# Side-chain changes in a nanobody directed at an EthD domain-containing protein

The target is an EthD domain-containing protein from Marasmiaceae.

Target sequence: MLFQKFYLLLMGAAAALASDCQEEAAPTWRTDRVRLAGVLKRKEGLTYEEFLTHWLSHGELFKTTNMSKSVLRYDEMPINGTISQMLKSTGALTFDGYDGIALFEGNSYDELLGVLSSPEHEEIIAPDEEKFLTRNATIIIPLDFATILDRDAE

Starting nanobody, numbered sequentially along its chain: QVQLQESGGGLEQAGDSLRLSCAASGLTLSFATMGWFRQAPGKEREFVAYITGYERRTYYTNSVKGRFTISRDNAKNTVYLQMNSLKPEDTAVYYCARLFRFTGPPTVSDVDYWGQGTQVTVSS

In silico complex, binder last:
């Protein structure tokens, strides 16, 4: 009687774990989502902290625009200088001369490229960028992606 | 200053064809998604067609599908609407528009710039 109850509990737990593993779909390259990254260099004469302050304020300004309504996710990702320097000391190549990455996610490149070509970008966003960015140094990177692991979504 | 200027409207008979043009100034169309809306008398402005800037994908409302063709000429900074097999129910003011959002059927709330409109009248 005791062994049979213990055995049934083990089989139940194994089945539950196997079921959770089997429900997960294999990841694929997404065709319903795209990303666009801007690699940013701060304006000469700004400290890193001044850059971060301007950048957060800039993010709030972006949210007020019509063009932002086509963006599903917008992240401001400052490059961590301390960690970059530590990695460099181990012999790793690091991304020098830049201060951050702005990452946009949307349903299509047409929508994200529409943000860059928007008259609002010229009228509102570009003038604010002149306050804290070396705008002619900005690198634009179109990015397809697949999510391989997302434990926060589990 | 962004301006969208429609032209080519007029009076046509049912079954005829007409081409509308939309010339842009103060806005480069190269990656812009552009479209046409129309407003019949006493009706709300409704979506007709759009064409995306990068992928050149087109989308049409059901009532014009197969009869109307949207196209673009980026070198002339111009968008076109070729309207074939015109029907009296196509009678409306036609508006050129820039779309900032188009993940579903567009509405007027997805437009950030409008043209002034051009009248199309189709008699039976």
């Amino acid at each position: 009687m005791l062994f049979q109850k213990f055995y049934l509990l083990l089989m139940g737990a194994a089945a539950a774990l196997a079921s959770d593993c089997q429900e997960e779909a294999a990841p694929t390259w997404r065709t319903d989502r795209v990303r666009l990254a801007g690699v940013l260099k701060r304006k000469e004469g700004l400290t890193y902290e001044e850059f971060l302050t301007h950048w957060l304020s800039h993010g709030e300004l972006f949210k007020t625009t019509n063009m932002s309504k086509s963006v599903l996710r917008y992240d401001e990702m400052p490059i961590n200088g301390t960690i970059s320097q530590m990695l460099k000391s181990t012999g790793a190549l690091t991304f020098d001369g830049y201060d951050g990455i702005a990452l946009f996610e949307g349903n299509s490149y047409d929508e994200l490229l529409g943000v860059l070509s928007s008259p609002e970008h010229e009228e509102i966003i570009a003038p604010d960028e002149e306050k804290f960015l070396t705008r002619n140094a900005t690198i634009i990177i179109p990015l397809d992606f697949a999510t391989i692991l997302d434990r926060d979504a589990e | 200053q962004v301006q969208l200027q429609e032209s080519g409207g007029g009076l046509e008979q049912a079954g005829d064809s007409l081409r509308l043009s939309c010339a842009a100034s103060g806005l480069t169309l190269s990656f812009a998604t552009m479209g046409w809306f129309r407003q019949a008398p006493g009706k709300e402005r409704e979506f007709v067609a759009y064409i995306t800037g990068y992928e050149r994908r087109t989308y049409y409302t059901n009532s014009v599908k197969g009869r109307f063709t949207i196209s673009r000429d980026n070198a002339k900074n111009t968008v076109y609407l070729q309207m074939n097999s015109l029907k009296p129910e196509d009678t409306a003011v036609y508006y050129c528009a820039r779309l900032f959002r188009f993940t579903g059927p567009p509405t007027v709330s997805d437009v950030d710039y409008w043209g002034q409109g051009t009248q199309v009248t189709v008699s039976s």

All structures and effects on binding described here come from computation, and none has been measured.

1. Together, L27I, T52R and T103Q are predicted to make the binder less potent than the starting design, which is retained. Originally, binder L27 in CDR1 rests against target P119, T52 in CDR2 hydrogen-bonds to target D110, and T103 in CDR3 lies against target N107. The variant cannot be placed reliably on the target, so its contacts are unknown. Arginine complements aspartate in charge but may be too long to replace threonine here, although any of the three changes could be responsible.

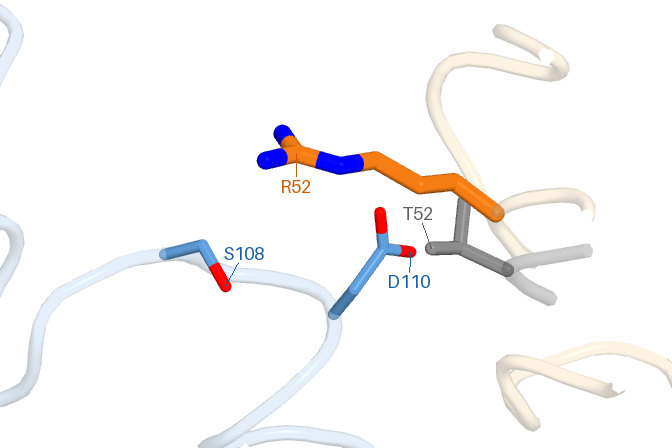
T52R near target S108 and D110, with the old side chain in gray, the new one in orange and target residues in blue. Here and below, any dashes link polar atoms that lie close in one sampled model; the text follows the consensus of the predictions, so the two can differ.

2. Once A32N is made in CDR1, the binder is expected to grip the target more tightly, and this becomes the best design so far. Alanine and asparagine both only graze target S117, so the contacts at this step do not explain the gain. The amide does, however, put a group capable of hydrogen bonding near that serine.

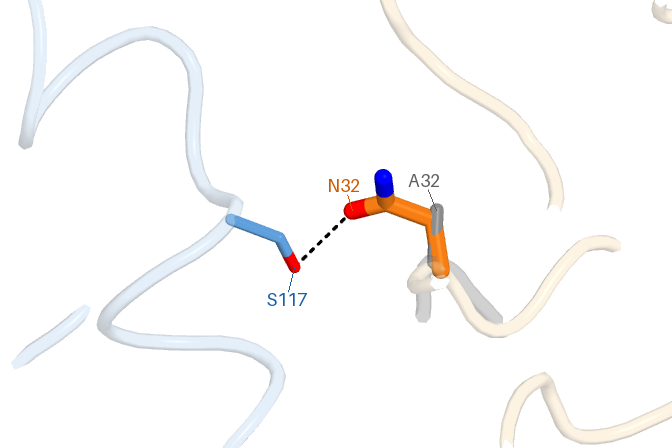
A32N beside target S117.

3. Following L27T and Y113I, the modelled complex is far less stable than that of the best design so far, and both changes are dropped. Binder L27 and the CDR3 residue Y113 had both leaned on target P119, whereas the variant has no dependable binding position. Proline pairs well with aliphatic and aromatic groups, so shortening both neighbors may leave it poorly covered.

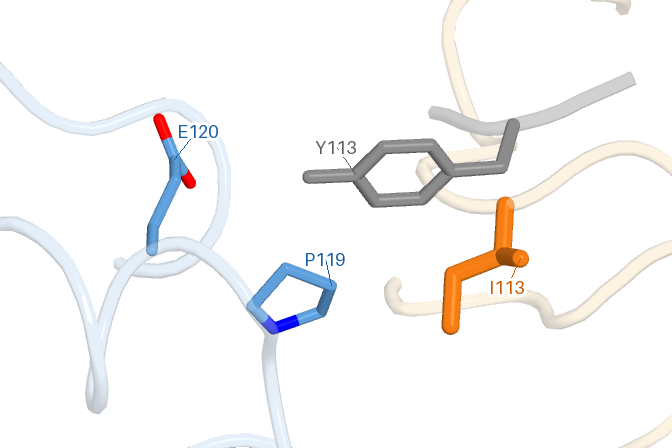
Y113I with target P119 and E120.

4. If F31Y and T52I were made, predicted binding would be severely compromised, so neither is kept. In the best design so far, binder F31 in CDR1 has a backbone hydrogen bond with target S117, while T52 touches and hydrogen-bonds to target D110. The variant's placement is uncertain. Isoleucine is branched like threonine but lacks its hydroxyl, a plausible source of the loss, though the effect of the new tyrosine cannot be separated.

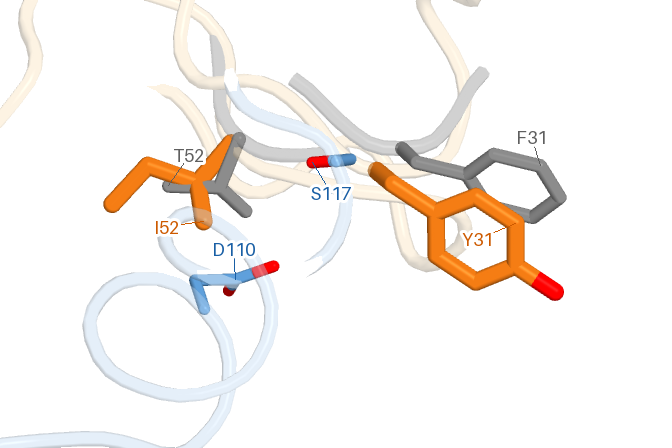
T52I and F31Y with target D110 and S117, the variant superimposed on the earlier design's pose.

5. With F31L, the binder appears in the model to bind about as tightly as the best design so far, which stays in place. Leucine preserves the backbone hydrogen bond with target S117. A main-chain interaction need not depend on an aromatic ring, which may be why the smaller hydrophobic residue serves equally well.

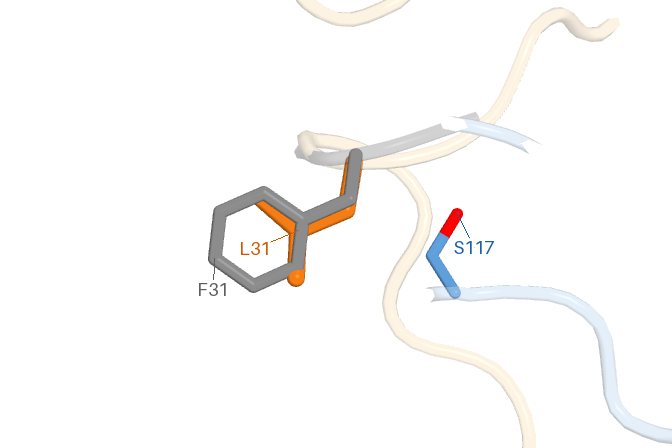
F31L beside target S117.

6. Combining L27M, F31L and R56G is predicted to render the binder more potent, and all three join A32N in the best design so far. Binder M27 takes over the contact with target P119, L31 keeps the backbone bond with target S117, and position 56 in CDR2 has no lasting contact before or after. Binder N32 now also settles against target S117. Flexible methionine may let CDR1 seat more closely, but the gain cannot be assigned to one change.

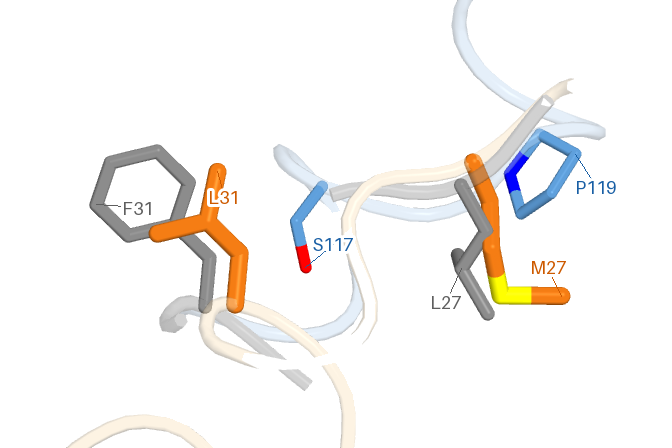
F31L and L27M with target S117 and P119.

7. Once G53D, F100L and Y113W are made, the computed grip is far looser, and the set is discarded. Beforehand, binder G53 in CDR2 brushes target D110, and Y113 rests on target P119. Binder F100 in CDR3 lies against target N66 and K69, with a backbone hydrogen bond to target S70. No trustworthy arrangement emerges for the variant. Repulsion between aspartates, the loss of the phenyl ring and the bulk of tryptophan are all possible causes.

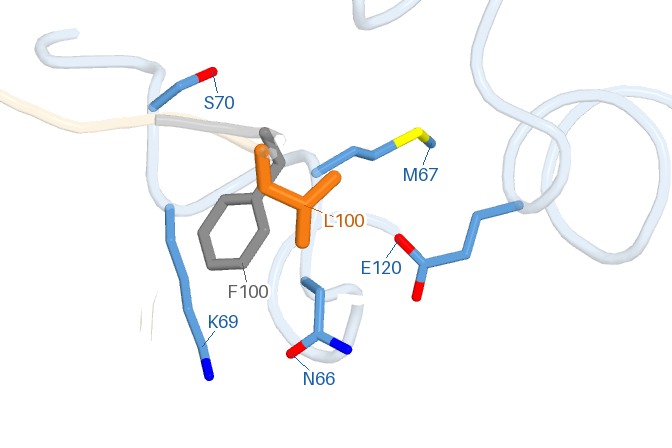
F100L among target N66, M67, K69, S70 and E120, the variant superimposed on the earlier design's pose.

8. Following the reversions M27L and N32A, the complex is predicted to be less stable, so M27 and N32 remain. Binder M27 had touched target P119, and N32 had by now formed a hydrogen bond with target S117; neither replacement holds a steady contact. Elsewhere, binder R98 leaves target P119, F102 loses its backbone bond with target E111, and D112 moves away from target E120. These shifts suggest that the CDR1 pair also helps to position CDR3.

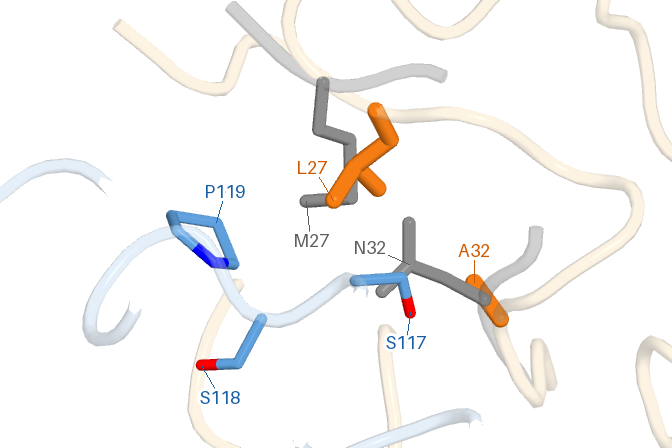
N32A and M27L with target S117, S118 and P119.

9. If F102Y were made in CDR3, modelled binding would be greatly compromised, and phenylalanine is therefore kept. Binder F102 lies across target D110 and E111. Tyrosine retains the packing and backbone hydrogen bond with E111 but gives up D110. Since the residues differ only by a hydroxyl, the site may lack room for that group or a partner to compensate for its removal from water.

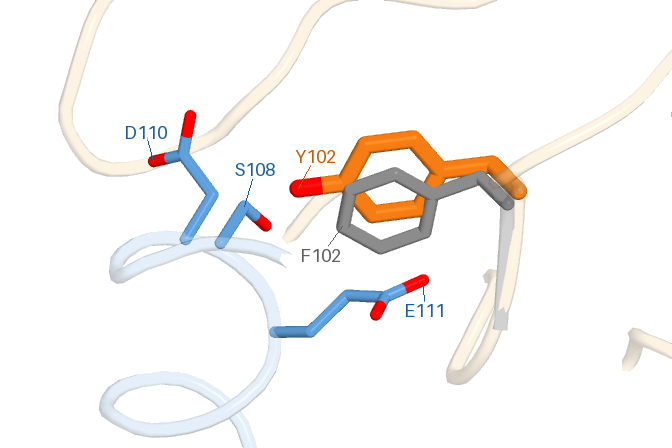
F102Y with target S108, D110 and E111.

10. With L31F and D112S, the binder is predicted to bind less tightly, and the pair is not adopted. Position 31 keeps its backbone bond with target S117. Binder D112 in CDR3 had touched target N66 while sitting near the similarly charged target E120, and serine makes no steady contact. Binder R98 also parts from target P119, and F100 from target N66. Because leucine and phenylalanine were comparable in step 5, D112S is the likelier cause, with lost packing perhaps outweighing any relief of repulsion.

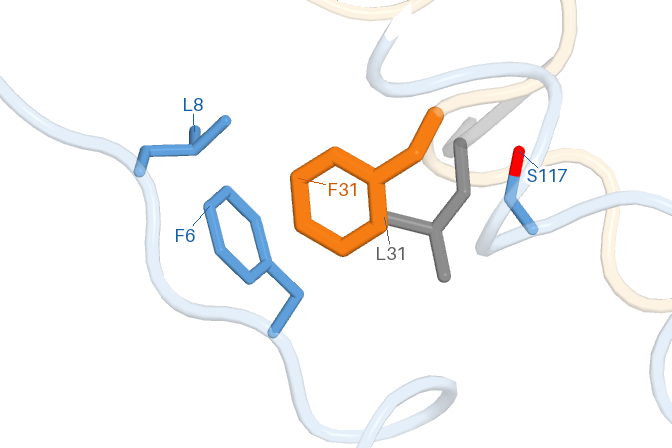
L31F with target F6, L8 and S117, the old binder superimposed on the new pose.

11. The CDR3 changes R98K and F100L are predicted to leave the binder far less potent, and neither is carried forward. Binder R98 had hydrogen-bonded to the backbone of target G114 and lain along target S118 and P119, while F100 engaged target N66, K69 and S70. The variant's position is unresolved. F100L also featured in the large loss of step 7, which casts suspicion on removing the ring without isolating that change.

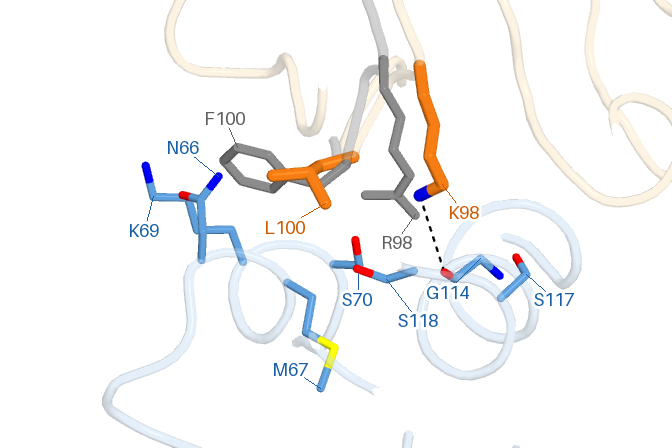
F100L and R98K with target N66, M67, K69, S70, G114, S117 and S118.

12. Once R98H and S109E are made in CDR3, the binder is expected to grip far more tightly, and both enter the best design so far. Binder H98 gives up arginine's bond to target G114 and only skims target S118 and P119, while binder position 109 has no steady contact in either form. Binder Y54 now reaches target Y109, R57 hydrogen-bonds to target S108, and Y113 to target E123, although F102 loses its backbone bond with target E111. The benefit thus seems to come from a resettling of the interface, which either change could drive.

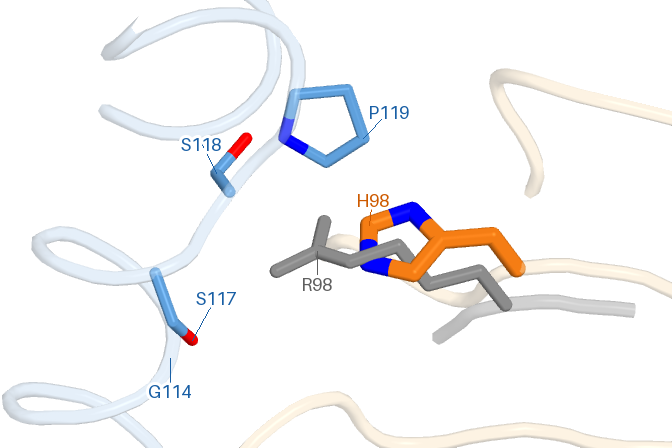
R98H with target G114, S117, S118 and P119.

13. Following R101Y and D112H in CDR3, the computed complex is far less stable, and both are rejected. Binder R101 had rested against target K69, whereas tyrosine only grazes target K69 and S70. Binder H112 packs against target E120, removing the pairing of like charges, and F100 shifts from target K69 to M67. A weaker hold on K69 may explain the loss. As in step 10, a variant without the apparent repulsion fares worse overall.

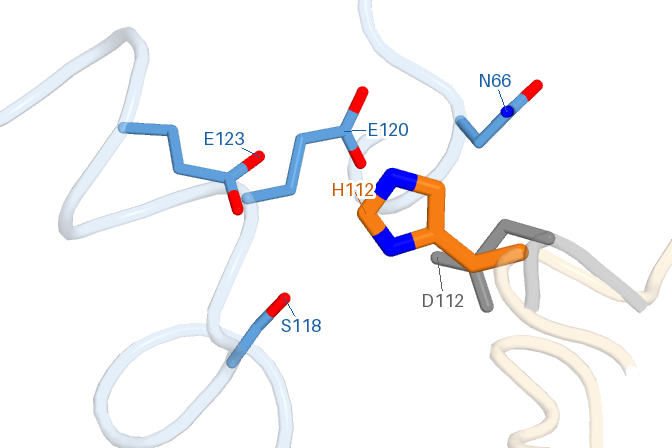
D112H with target N66, S118, E120 and E123.

14. If G53F, R101K and Y113M were made, binding would be expected to suffer greatly, so the best design so far stands. In that design, binder G53 sits at the edge of target D110, R101 meets target K69, and Y113 covers target P119 while hydrogen-bonding to target E123. The variant cannot be positioned with confidence. A ring in place of glycine could crowd CDR2, and methionine cannot reproduce tyrosine's hydrogen bond, but the separate effects are unknown.

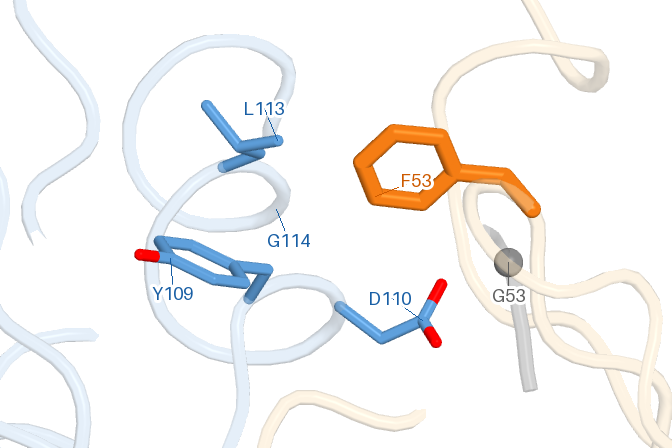
G53F with target Y109, D110, L113 and G114.

15. With L31K, the modelled binder appears to bind less tightly, and leucine stays. Binder L31 by now only brushes target L113, G114 and S117, whereas lysine packs against S117 and has a backbone bond with it. New hydrogen bonds also link binder F102 and T103 to target E111, and T103 to target N107. However, binder N32 loses its packing against target S117, and Y54 against target Y109 and D110. That packing may be worth more than the added polar contacts, which must compete with water.

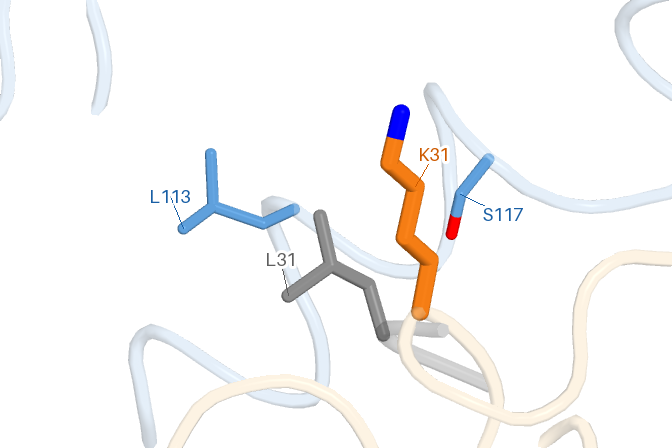
L31K with target L113 and S117.

16. G53I is predicted to render the binder far less potent, so glycine is retained. Where glycine scarcely met target D110, isoleucine has a backbone hydrogen bond with it, and binder R101, F102 and T103 gain contacts with target S70, E111 and N107, respectively. Yet binder N32 and Y54 lose their packing against target S117 and Y109, and R57 loses its bond to target S108. Glycine's small size or backbone freedom probably lets CDR2 seat closely, a reading consistent with steps 7 and 14.

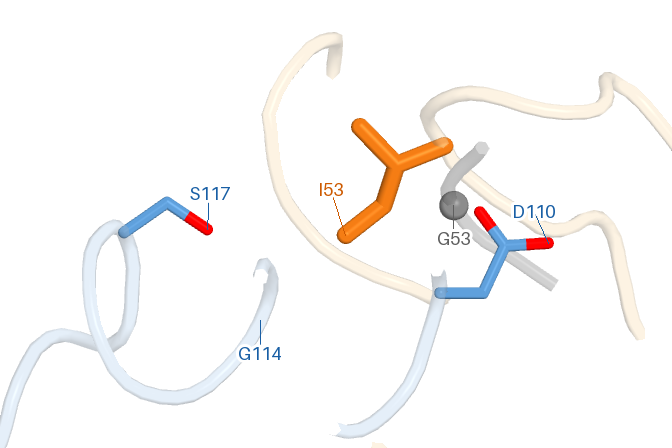
G53I with target D110, G114 and S117.

17. Once Y113R is made, the predicted grip is about as tight as that of the best design so far, and tyrosine is kept. Arginine still lies against target P119 and replaces the hydrogen bond to target E123 with a salt bridge. Both side chains offer a packing surface that ends in a hydrogen-bond donor, which may be what this position needs.

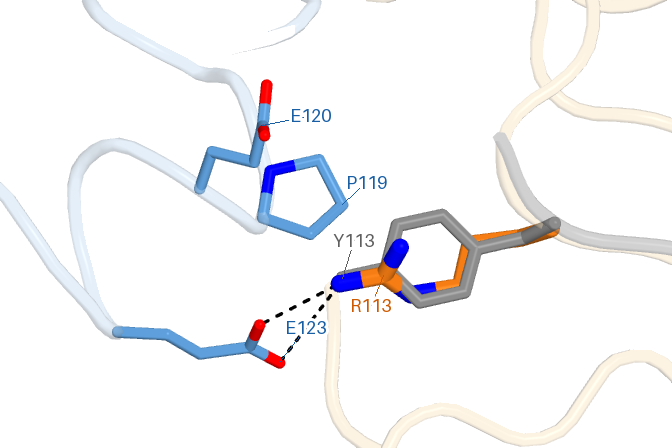
Y113R with target P119, E120 and E123.

18. Following R101N, the complex is computed to be less stable, and arginine remains. Binder R101 lies against target K69, which the shorter asparagine hardly reaches. Although arginine and lysine are both positive, their long chains can pack with the charges held apart. Together with the tyrosine of step 13, this suggests that flexible reach matters here.

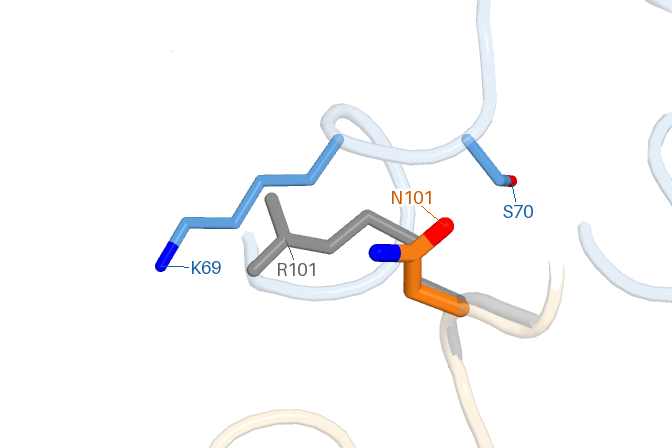
R101N with target K69 and S70.

The best design overall comes from step 12 and carries L27M, F31L, A32N, R56G, R98H and S109E. It is predicted to bind far better than the starting nanobody, and its interface is modelled with confidence.

Final sequence: QVQLQESGGGLEQAGDSLRLSCAASGMTLSLNTMGWFRQAPGKEREFVAYITGYEGRTYYTNSVKGRFTISRDNAKNTVYLQMNSLKPEDTAVYYCAHLFRFTGPPTVEDVDYWGQGTQVTVSS

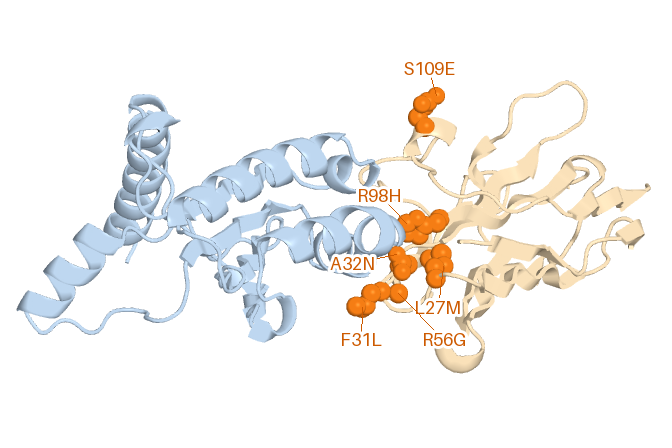
The whole final complex, with the target in pale blue, the binder in pale orange and side chains that differ from the start as orange spheres.

The predictions favor a binder that holds three neighboring patches. Around target D110, they favor a small hydrogen-bonding residue at binder position 52, glycine at 53, and aromatic packing from Y54 and F102, with binder R57 supplying a salt bridge to D110 and a hydrogen bond to target S108. Around target S117 and P119, they favor an amide at binder position 32, nonpolar cover from framework V2 and from M27, and tyrosine or arginine at 113 to reach target E123. At target N66 and K69, they favor the long side chain of binder R101 and probably the ring of F100. Binder H98 and E109 are favored as a pair, despite making little direct contact.

The clearest things to avoid in the binder, each shown by a single change, are isoleucine at 53, tyrosine at 102, lysine at 31 and asparagine at 101. Replacing binder T52, F100 or D112 is also disfavored, though that evidence comes only from combined changes. On this surface, the predictions tend to favor preserving close packing over adding hydrogen bonds or removing a like-charge pair at its expense.